Side-chain recognition between a nanobody and a Bacteroidota protein

The target is a dinitrogenase iron-molybdenum cofactor biosynthesis domain-containing protein from Bacteroidota, possibly a single domain of it: MKKRVAIPVTNEQLSEFFGECNHYEIFGIDGKIVDRERMSLPAGTTTSELPGWLEEMGITDVITFRVNPKIIHLFASKKVNLFVGVPVNSPEVLIEEYLQGKLESDEKIIREITYSTKKIDV

The starting binder is a 114-residue nanobody: QVQLVESGGGLVQAGGSLRLSCAASGSSFRYAWMGWYRQAPGKQRELVAAILGPVLIDYADSVKGRFTLSRDNAKNTVYLQMNSLKPEDTAVYYCNVRRYDSYWGQGTQVTVSS

Modelled complex:
Amino acid sequence: MKKRVAIPVTNEQLSEFFGECNHYEIFGIDGKIVDRERMSLPAGTTTSELPGWLEEMGITDVITFRVNPKIIHLFASKKVNLFVGVPVNSPEVLIEEYLQGKLESDEKIIREITYSTKKIDV
Amino acid sequence: QVQLVESGGGLVQAGGSLRLSCAASGSSFRYAWMGWYRQAPGKQRELVAAILGPVLIDYADSVKGRFTLSRDNAKNTVYLQMNSLKPEDTAVYYCNVRRYDSYWGQGTQVTVSS
């Protein structure tokens, strides 16, 4: 099964907040990495529009550390798998963990995002 | 290979209750996305309720206060308790589990008569 995995990147690392990144690194996967490309965010696109945009671009998976619960909800209606709370690391490390089936969402970060009194703007 | 077993649908009169179950086999989905979607004839599939890991993500506005999603991690099962059912709730209800791949149940018919 082919995958197109998007990683939001800031300063060569997974962005701390989903909607605040310099670009997306996109990895094409067909049992192994078969493609890698860089994709810029469209000018003027709001964070709420990103889940639909990523689905439209054929993205199958998105790796995130922190992400607004409203945005998680928007992904619920899309054909896009979302990982939440993945520790910040380089795209190369993260995609290798993905290929090995070791990448998982993190319960502590999900609880923190959901039950925090502080608004997460991404 | 993941398999989903849905149960609990059927015919019920308005105001009645049903409890849907979805048991997942093949691997643990403790930290996975699990939820229920529904599709009425001629309409697009819509989210009913979902949970990501230990945390409820949300309910559709149309079911808030009437439907309750719960999860039994030991049985790898999610439940949808549907109370105060309305004819508008008539649809095929699908269980969905997501991790690296997205898995869908075959669907279970819920029909609510006036």

The site on the target includes a helical stretch around Ile72 and Ala76, a strand from Asn81 to Val84 with Lys3 nearby, a loop around Leu103, and a helix from Glu107 to Tyr115. Numbering is sequential along each chain, not by an antibody scheme. Every structure and binding effect described here is computed, and none is measured. Each step swaps residues in the baseline, the best design so far, and is compared with it. Swapped residues always belong to the binder, and the residues they touch to the target.

The first step is Tyr31Arg/Arg98Gln. Tyr31, in CDR1, lies against target Glu107, and Arg98, in CDR3, hydrogen-bonds to the backbone of Phe75, Ala76 and Lys78. The pair brings a large predicted loss, with no reliable placement of the binder. The shorter glutamine may be unable to reach those backbone groups, but the two effects cannot be separated.

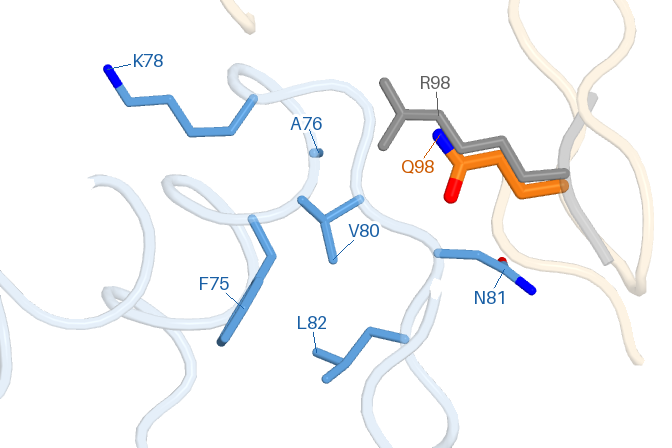
Arg98Gln near target Phe75, Ala76 and Lys78, with the old side chain gray, the new one orange and target residues blue. In every panel, a dashed line is a polar contact in that particular model; only those that persist from model to model count as bonds in the text.

Next comes Val55Asp/Arg99Pro. Val55, in CDR2, rests on Ile110, Arg111 and Thr114, while Arg99 forms a salt bridge with Glu104. The variant is expected to be a much weaker binder, and its position on the target is uncertain. Proline removes a charge and restricts the backbone, which could distort CDR3.

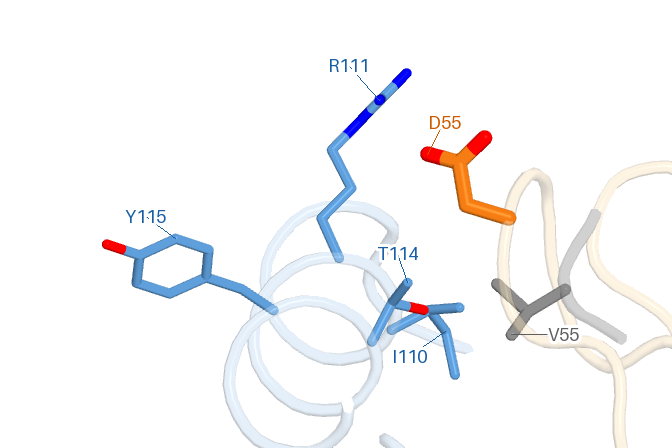
Val55Asp beside target Ile110, Arg111, Thr114 and Tyr115.

Step three is Tyr100Val/Ser102Leu. Tyr100 nestles among target Phe83, Tyr98, Gly101 and Leu103, hydrogen-bonds to the Leu103 backbone, and uses its own backbone to bond with Lys3 and Asn81. Ser102 only grazes Asn81. The modelled interface deteriorates sharply, leaving no dependable pose. Valine probably fills too little of the space the ring occupied.

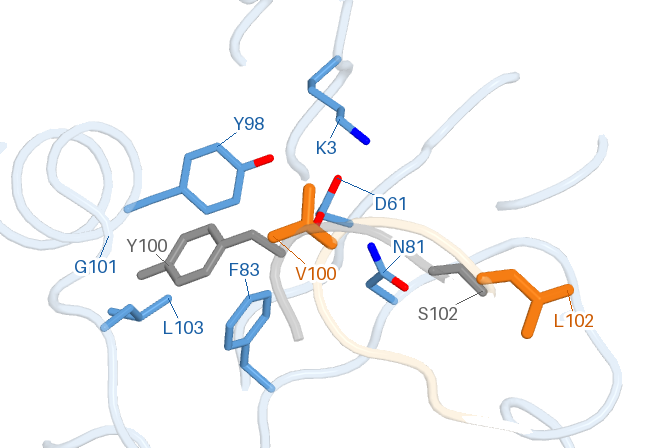
Tyr100Val/Ser102Leu with target Lys3, Asn81, Phe83, Tyr98 and Leu103.

Tyr31Phe/Tyr100His alters the tyrosine against Glu107 and the one beside Phe83 and Leu103. This is computed to be strongly unfavorable, and no clear binding mode emerges. Both positions keep a ring, so aromatic character alone seems insufficient for at least one of them.

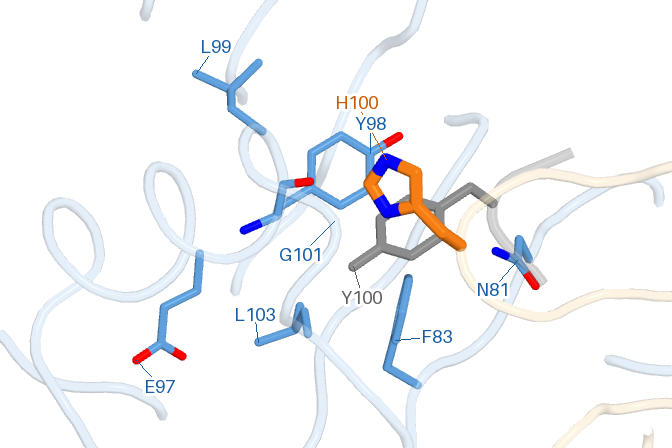
Tyr100His among target Phe83, Tyr98, Gly101 and Leu103.

In Trp33Ile/Val55Asp, the CDR1 tryptophan covering Ile72 and Ala76 changes along with the valine on Ile110, Arg111 and Thr114. A large predicted loss follows, without a trustworthy complex. Isoleucine offers far less surface than an indole, which may matter, although the aspartate cannot be ruled out.

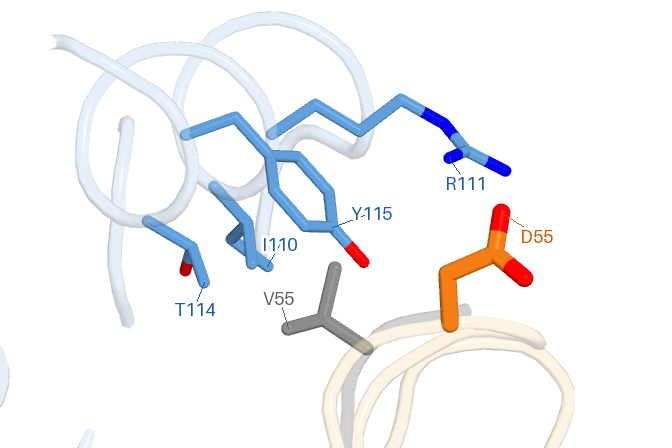
Val55Asp, overlaid on the baseline pose, near target Ile110, Arg111 and Thr114.

Step six is Leu52Met/Asp101Asn. Leu52, in CDR2, sits on the nonpolar side chains of Val84 and Ile110, and binder Asp101 pairs with Lys3. The change is predicted to be highly deleterious, and the binder finds no settled position. Asparagine cannot keep the salt bridge, and flexible methionine may fit less snugly than leucine.

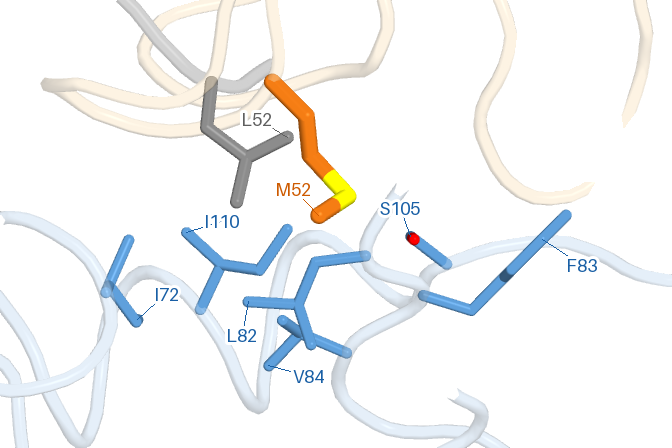
Leu52Met near target Phe83, Val84, Ser105 and Ile110.

Leu52Ala/Asp101Leu revisits the same contacts, with Val84 and Ile110 and with Lys3. This variant is expected to be a far weaker binder, with an unresolved pose. As in the preceding step, both the leucine and the charge are gone, so either could be responsible.

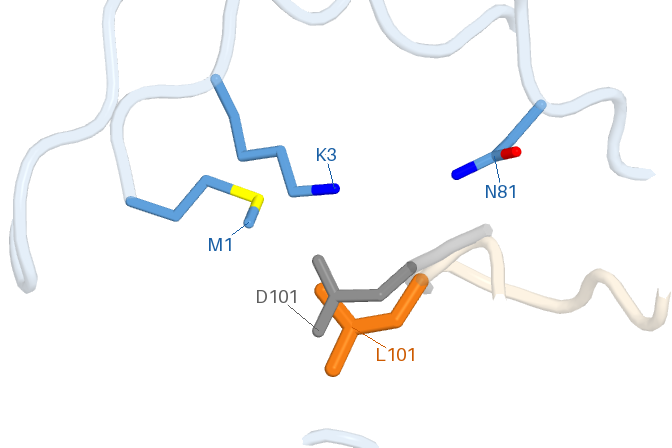
Asp101Leu, overlaid on the baseline pose, beside target Met1, Lys3 and Asn81.

Arg98Tyr/Tyr100Ala replaces the arginine that bonds to the backbone around Ala76 and the tyrosine lodged by Phe83 and Leu103. The predicted loss is large, and the docking is unreliable. A ring two positions earlier apparently cannot stand in for the one removed.

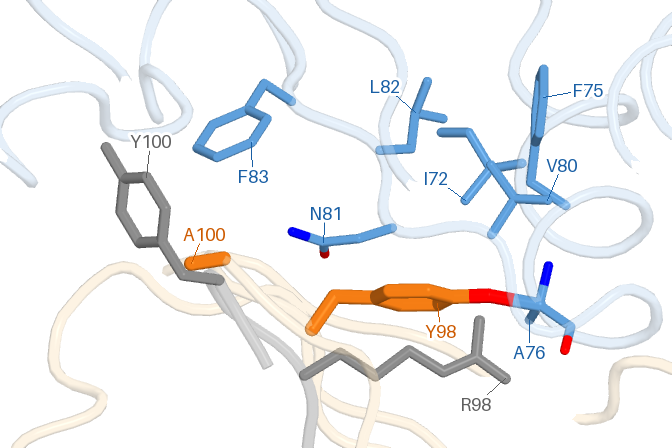
Arg98Tyr/Tyr100Ala with target Phe75, Ala76, Asn81 and Phe83.

Arg98Met/Arg99Ser changes both CDR3 arginines, one bonded to the backbone around Ala76 and the other paired with Glu104. It is computed to be very unfavorable, and no convincing complex forms. Methionine's side chain cannot donate hydrogen bonds and serine cannot make a salt bridge, which plausibly leaves the loop poorly anchored. The starting design remains the baseline.

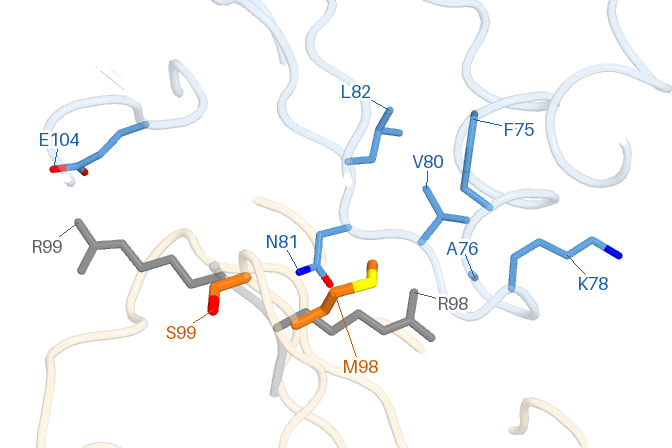
Arg98Met/Arg99Ser, overlaid on the baseline pose, near target Phe75, Ala76, Lys78 and Glu104.

Step ten is Asp58Thr/Arg98Gln. Asp58, in CDR2, leans on His73, and Arg98 bonds to the backbone of Phe75, Ala76 and Lys78. The modelled interface improves, and both swaps enter the baseline. Thr58 keeps the contact with His73 and adds a hydrogen bond to it, while Gln98 bonds to Lys79 and lies against Asn81. Elsewhere, binder Leu56 reaches Ile110, and the backbones of binder Tyr59 and Arg99 bond to His73 and Asn81 respectively. Trp33 lets go of Ala76, and Tyr100 gives up its Asn81 bond and its packing against Leu103. Small neutral polar groups seem to suit this region, perhaps because glutamine can approach a lysine that arginine would repel. The same glutamine was part of a predicted loss in step one, so its context evidently matters.

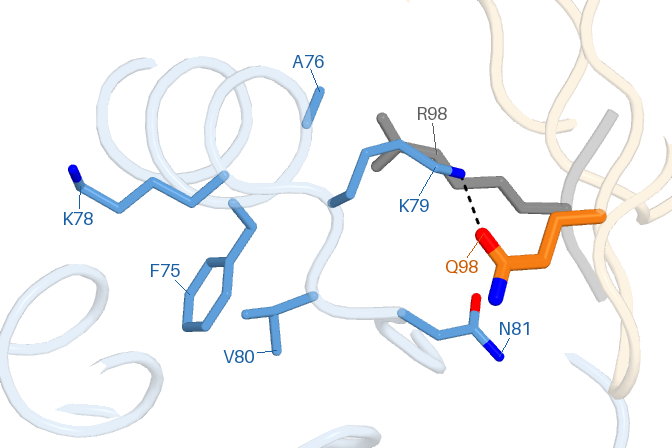
Arg98Gln with target Ala76, Lys78, Lys79 and Asn81.

Pro54Arg/Gln98Tyr replaces the CDR2 proline resting on Glu107 and the glutamine engaging Lys79 and Asn81. The result is predicted to be severely deleterious, with no well-defined pose. Proline may be needed to shape its turn, or tyrosine may be too bulky at position 98.

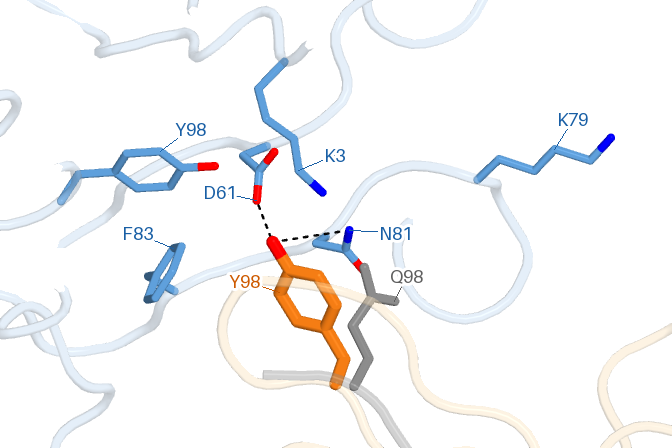
Gln98Tyr near target Lys3, Lys79, Asn81 and Phe83.

Step twelve is Val55Asp/Arg99His. Val55 now touches Arg111, Thr114 and Tyr115, and Arg99 has its backbone bond to Asn81 and its salt bridge to Glu104. The variant is expected to be a much stronger binder and becomes the baseline. Asp55 forms a salt bridge with Arg111 while staying against Thr114, His99 makes no lasting contact, and Tyr100 settles back onto Leu103. The new charge pair is a likely contributor, though it is not isolated. Asp55 appeared in two earlier predicted losses, which may therefore reflect its companion swaps or the earlier baseline.

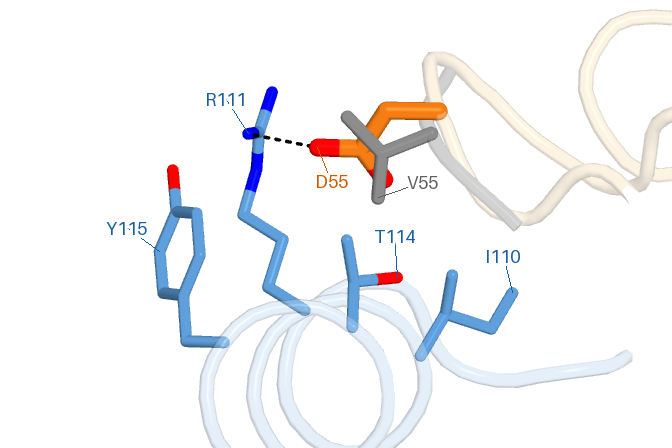
Val55Asp facing target Arg111, Thr114 and Tyr115.

Thr58Asp/Tyr100Phe changes the threonine bonded to His73 and the tyrosine bonded to the Leu103 backbone. The pair gives a predicted loss, and the binder adopts a different pose. Asp58 has no persistent partner. Phe100 lies against Phe83, Val86, Leu103, Glu104 and Ser105, with a backbone-to-backbone bond to Val84. The two missing hydroxyl groups may have helped hold the previous alignment.

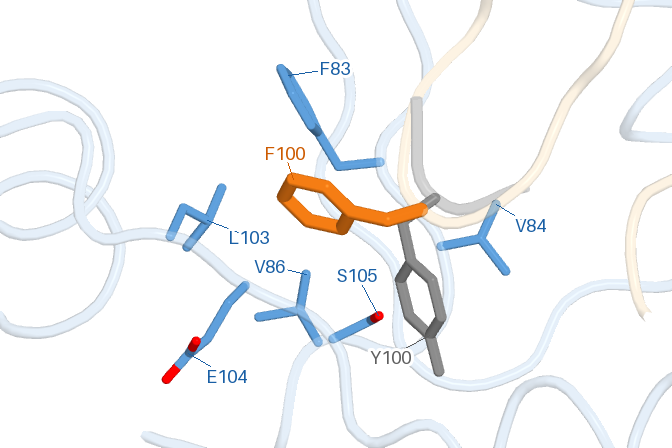
Tyr100Phe, with the earlier binder overlaid on the new pose, near target Phe83, Val84, Val86 and Leu103.

Step fourteen is Tyr31Arg/His99Arg. Tyr31 at this point both touches and hydrogen-bonds to Glu107, while His99 has no stable contact. The combination is computed to be favorable and is carried forward. Arg31 and the restored Arg99 both form salt bridges with Glu104, and Arg99 regains the backbone bond to Asn81. Binder Asp55 picks up a hydrogen bond to Tyr115, and binder Ser102 one to Lys79. Positive charge plausibly complements this acidic part of the target. Both swaps of step one are now in the baseline, which shows how much a predicted effect can depend on the surrounding sequence.

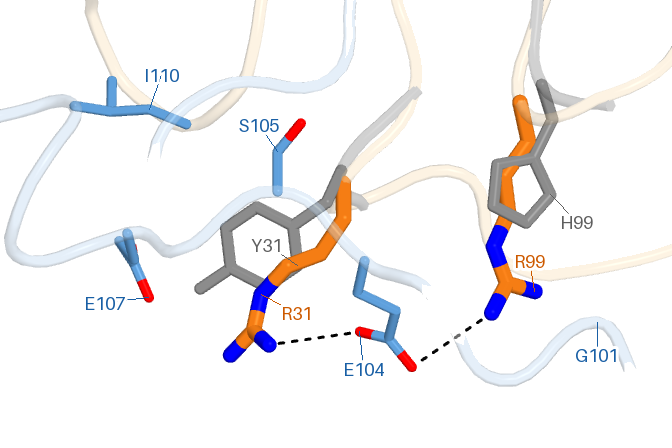
Tyr31Arg/His99Arg around target Glu104, Ser105 and Glu107.

Leu52Ile/Tyr100Arg alters the leucine on Val84, Ser105 and Ile110 and the tyrosine among target Phe83, Tyr98, Gly101 and Leu103. The modelled interface deteriorates badly, and the binder cannot be placed with any certainty. A charged group is probably ill suited to the largely nonpolar pocket, and isoleucine's different branching may add to the cost.

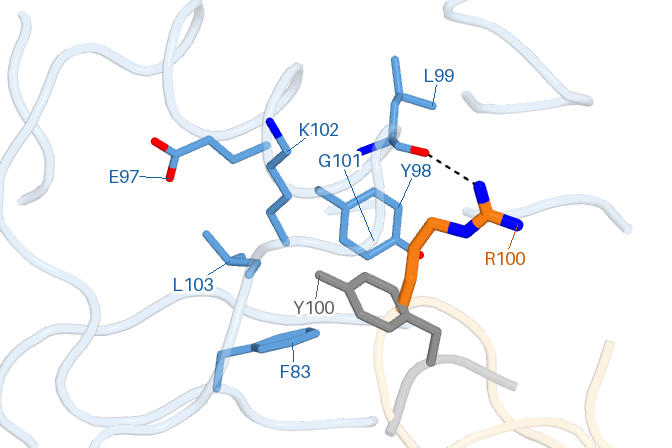
Tyr100Arg among target Phe83, Tyr98, Gly101 and Leu103.

Step sixteen is Arg30Lys/Asn96Gln. In the baseline, Arg30 of CDR1 forms a salt bridge with Glu107, and Asn96 of CDR3 hydrogen-bonds to Lys79. The variant is expected to be a weaker binder. Neither new side chain holds a contact, and the links from Pro54 to Glu107, Asp55 to Tyr115 and Gln98 to Lys79 disappear too. Each swap preserves charge or polarity, so reach and geometry seem to matter.

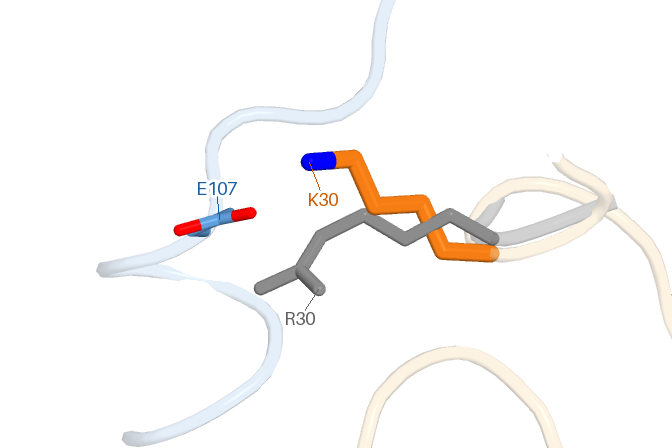
Arg30Lys beside target Glu107.

Leu52Val/Asn96Asp changes the leucine spanning Val84, Ser105 and Ile110 and the asparagine bonded to Lys79. The outcome is a large predicted loss. Asp96 does form a salt bridge with Lys79, and Trp33 gains contact with Leu82, but Val52 only brushes Ile110. Pro54 also leaves Glu107, and Tyr100 loses its packing against Leu103. The added charge pair apparently cannot offset the looser packing.

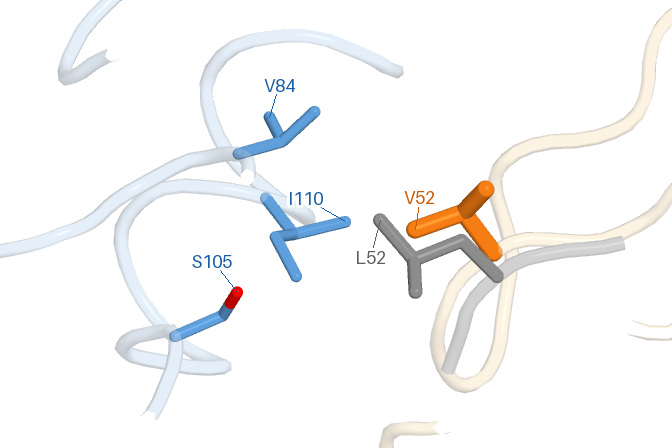
Leu52Val with target Val84, Ser105 and Ile110.

In Leu56Met/Tyr100Thr, the CDR2 leucine between Ile72 and Ile110 is replaced along with the tyrosine in the pocket by Phe83 and Leu103. This is predicted to be strongly deleterious. Met56 spreads over Pro69, Ile72, Ile113 and Thr114, but Thr100 retains only target Tyr98. Binder Trp33 and Arg45 gain contacts with Ala76 and Lys79 respectively, while Trp33 loses a bond to the Leu82 backbone, Tyr59 its bond to His73, and Leu52 its contact with Ser105. The vacated pocket is the likelier cause.

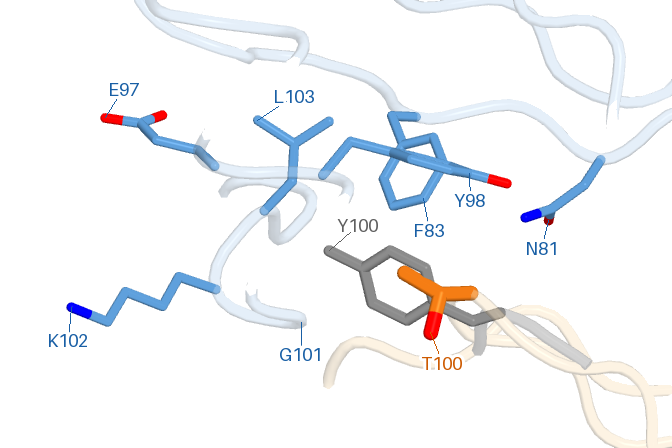
Tyr100Thr near target Phe83, Tyr98, Gly101 and Leu103.

Step nineteen is Gly53Glu/Asp55Asn. Gly53, in CDR2, has no consistent target contact, whereas Asp55 lies against Thr114 and Tyr115 and hydrogen-bonds to the latter. The pair is computed to be markedly unfavorable. Glu53 scarcely meets Ile110 and Asn55 scarcely meets Thr114, while Leu52 loses Ser105 and Ile110 and Pro54 loses Glu107. The loop seems to lift away, perhaps because it needs glycine's compactness or aspartate's charge.

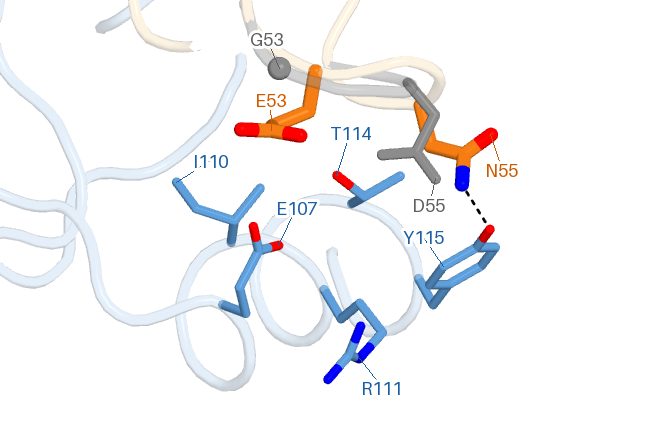
Gly53Glu/Asp55Asn with target Glu107, Ile110, Thr114 and Tyr115.

The best design overall is that of step fourteen, which differs from the start by Tyr31Arg/Val55Asp/Asp58Thr/Arg98Gln. Its interface is modelled with confidence, and it is expected to be a much stronger binder than the starting nanobody: QVQLVESGGGLVQAGGSLRLSCAASGSSFRRAWMGWYRQAPGKQRELVAAILGPDLITYADSVKGRFTLSRDNAKNTVYLQMNSLKPEDTAVYYCNVQRYDSYWGQGTQVTVSS

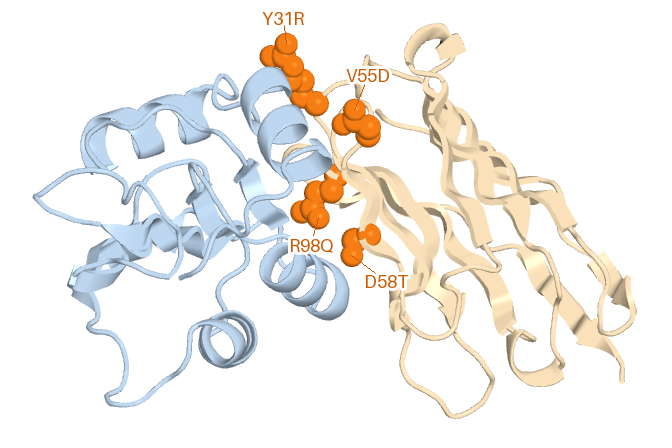
The final complex, with the target pale blue, the binder pale orange and the side chains that differ from the start as orange spheres.

Because every step pairs two swaps, the preferences of single positions remain inferences. At the center of the interface, the predictions favor binder Tyr100, with its ring among target Phe83, Tyr98 and Leu103 and a hydrogen bond to the Leu103 backbone, and binder Leu52 on Val84 and Ile110. Every variant that replaces either one brings a predicted loss. Binder Trp33 and Leu56 extend the nonpolar contact onto Ile72.

Around this core, the predictions favor matched charges and well-placed polar groups. Binder Arg30 pairs with target Glu107, binder Arg31 and Arg99 with Glu104, and binder Asp101 with Lys3. Position 99 is less strict, since histidine there accompanies a large predicted gain. Binder Asp55 suits the end of the helix, where its final partners are Thr114 and Tyr115 rather than Arg111. Binder Thr58 supplies a hydrogen bond to His73, and the neutral Asn96, Gln98 and Ser102 surround Lys79.

The predictions argue against shrinking or charging position 100, reshaping Leu52, putting long charged side chains in place of Gly53 or Pro54, and placing tyrosine at position 98. They also caution against treating similar side chains as interchangeable, or accepting a new salt bridge at the expense of the packing that holds the loops against the target.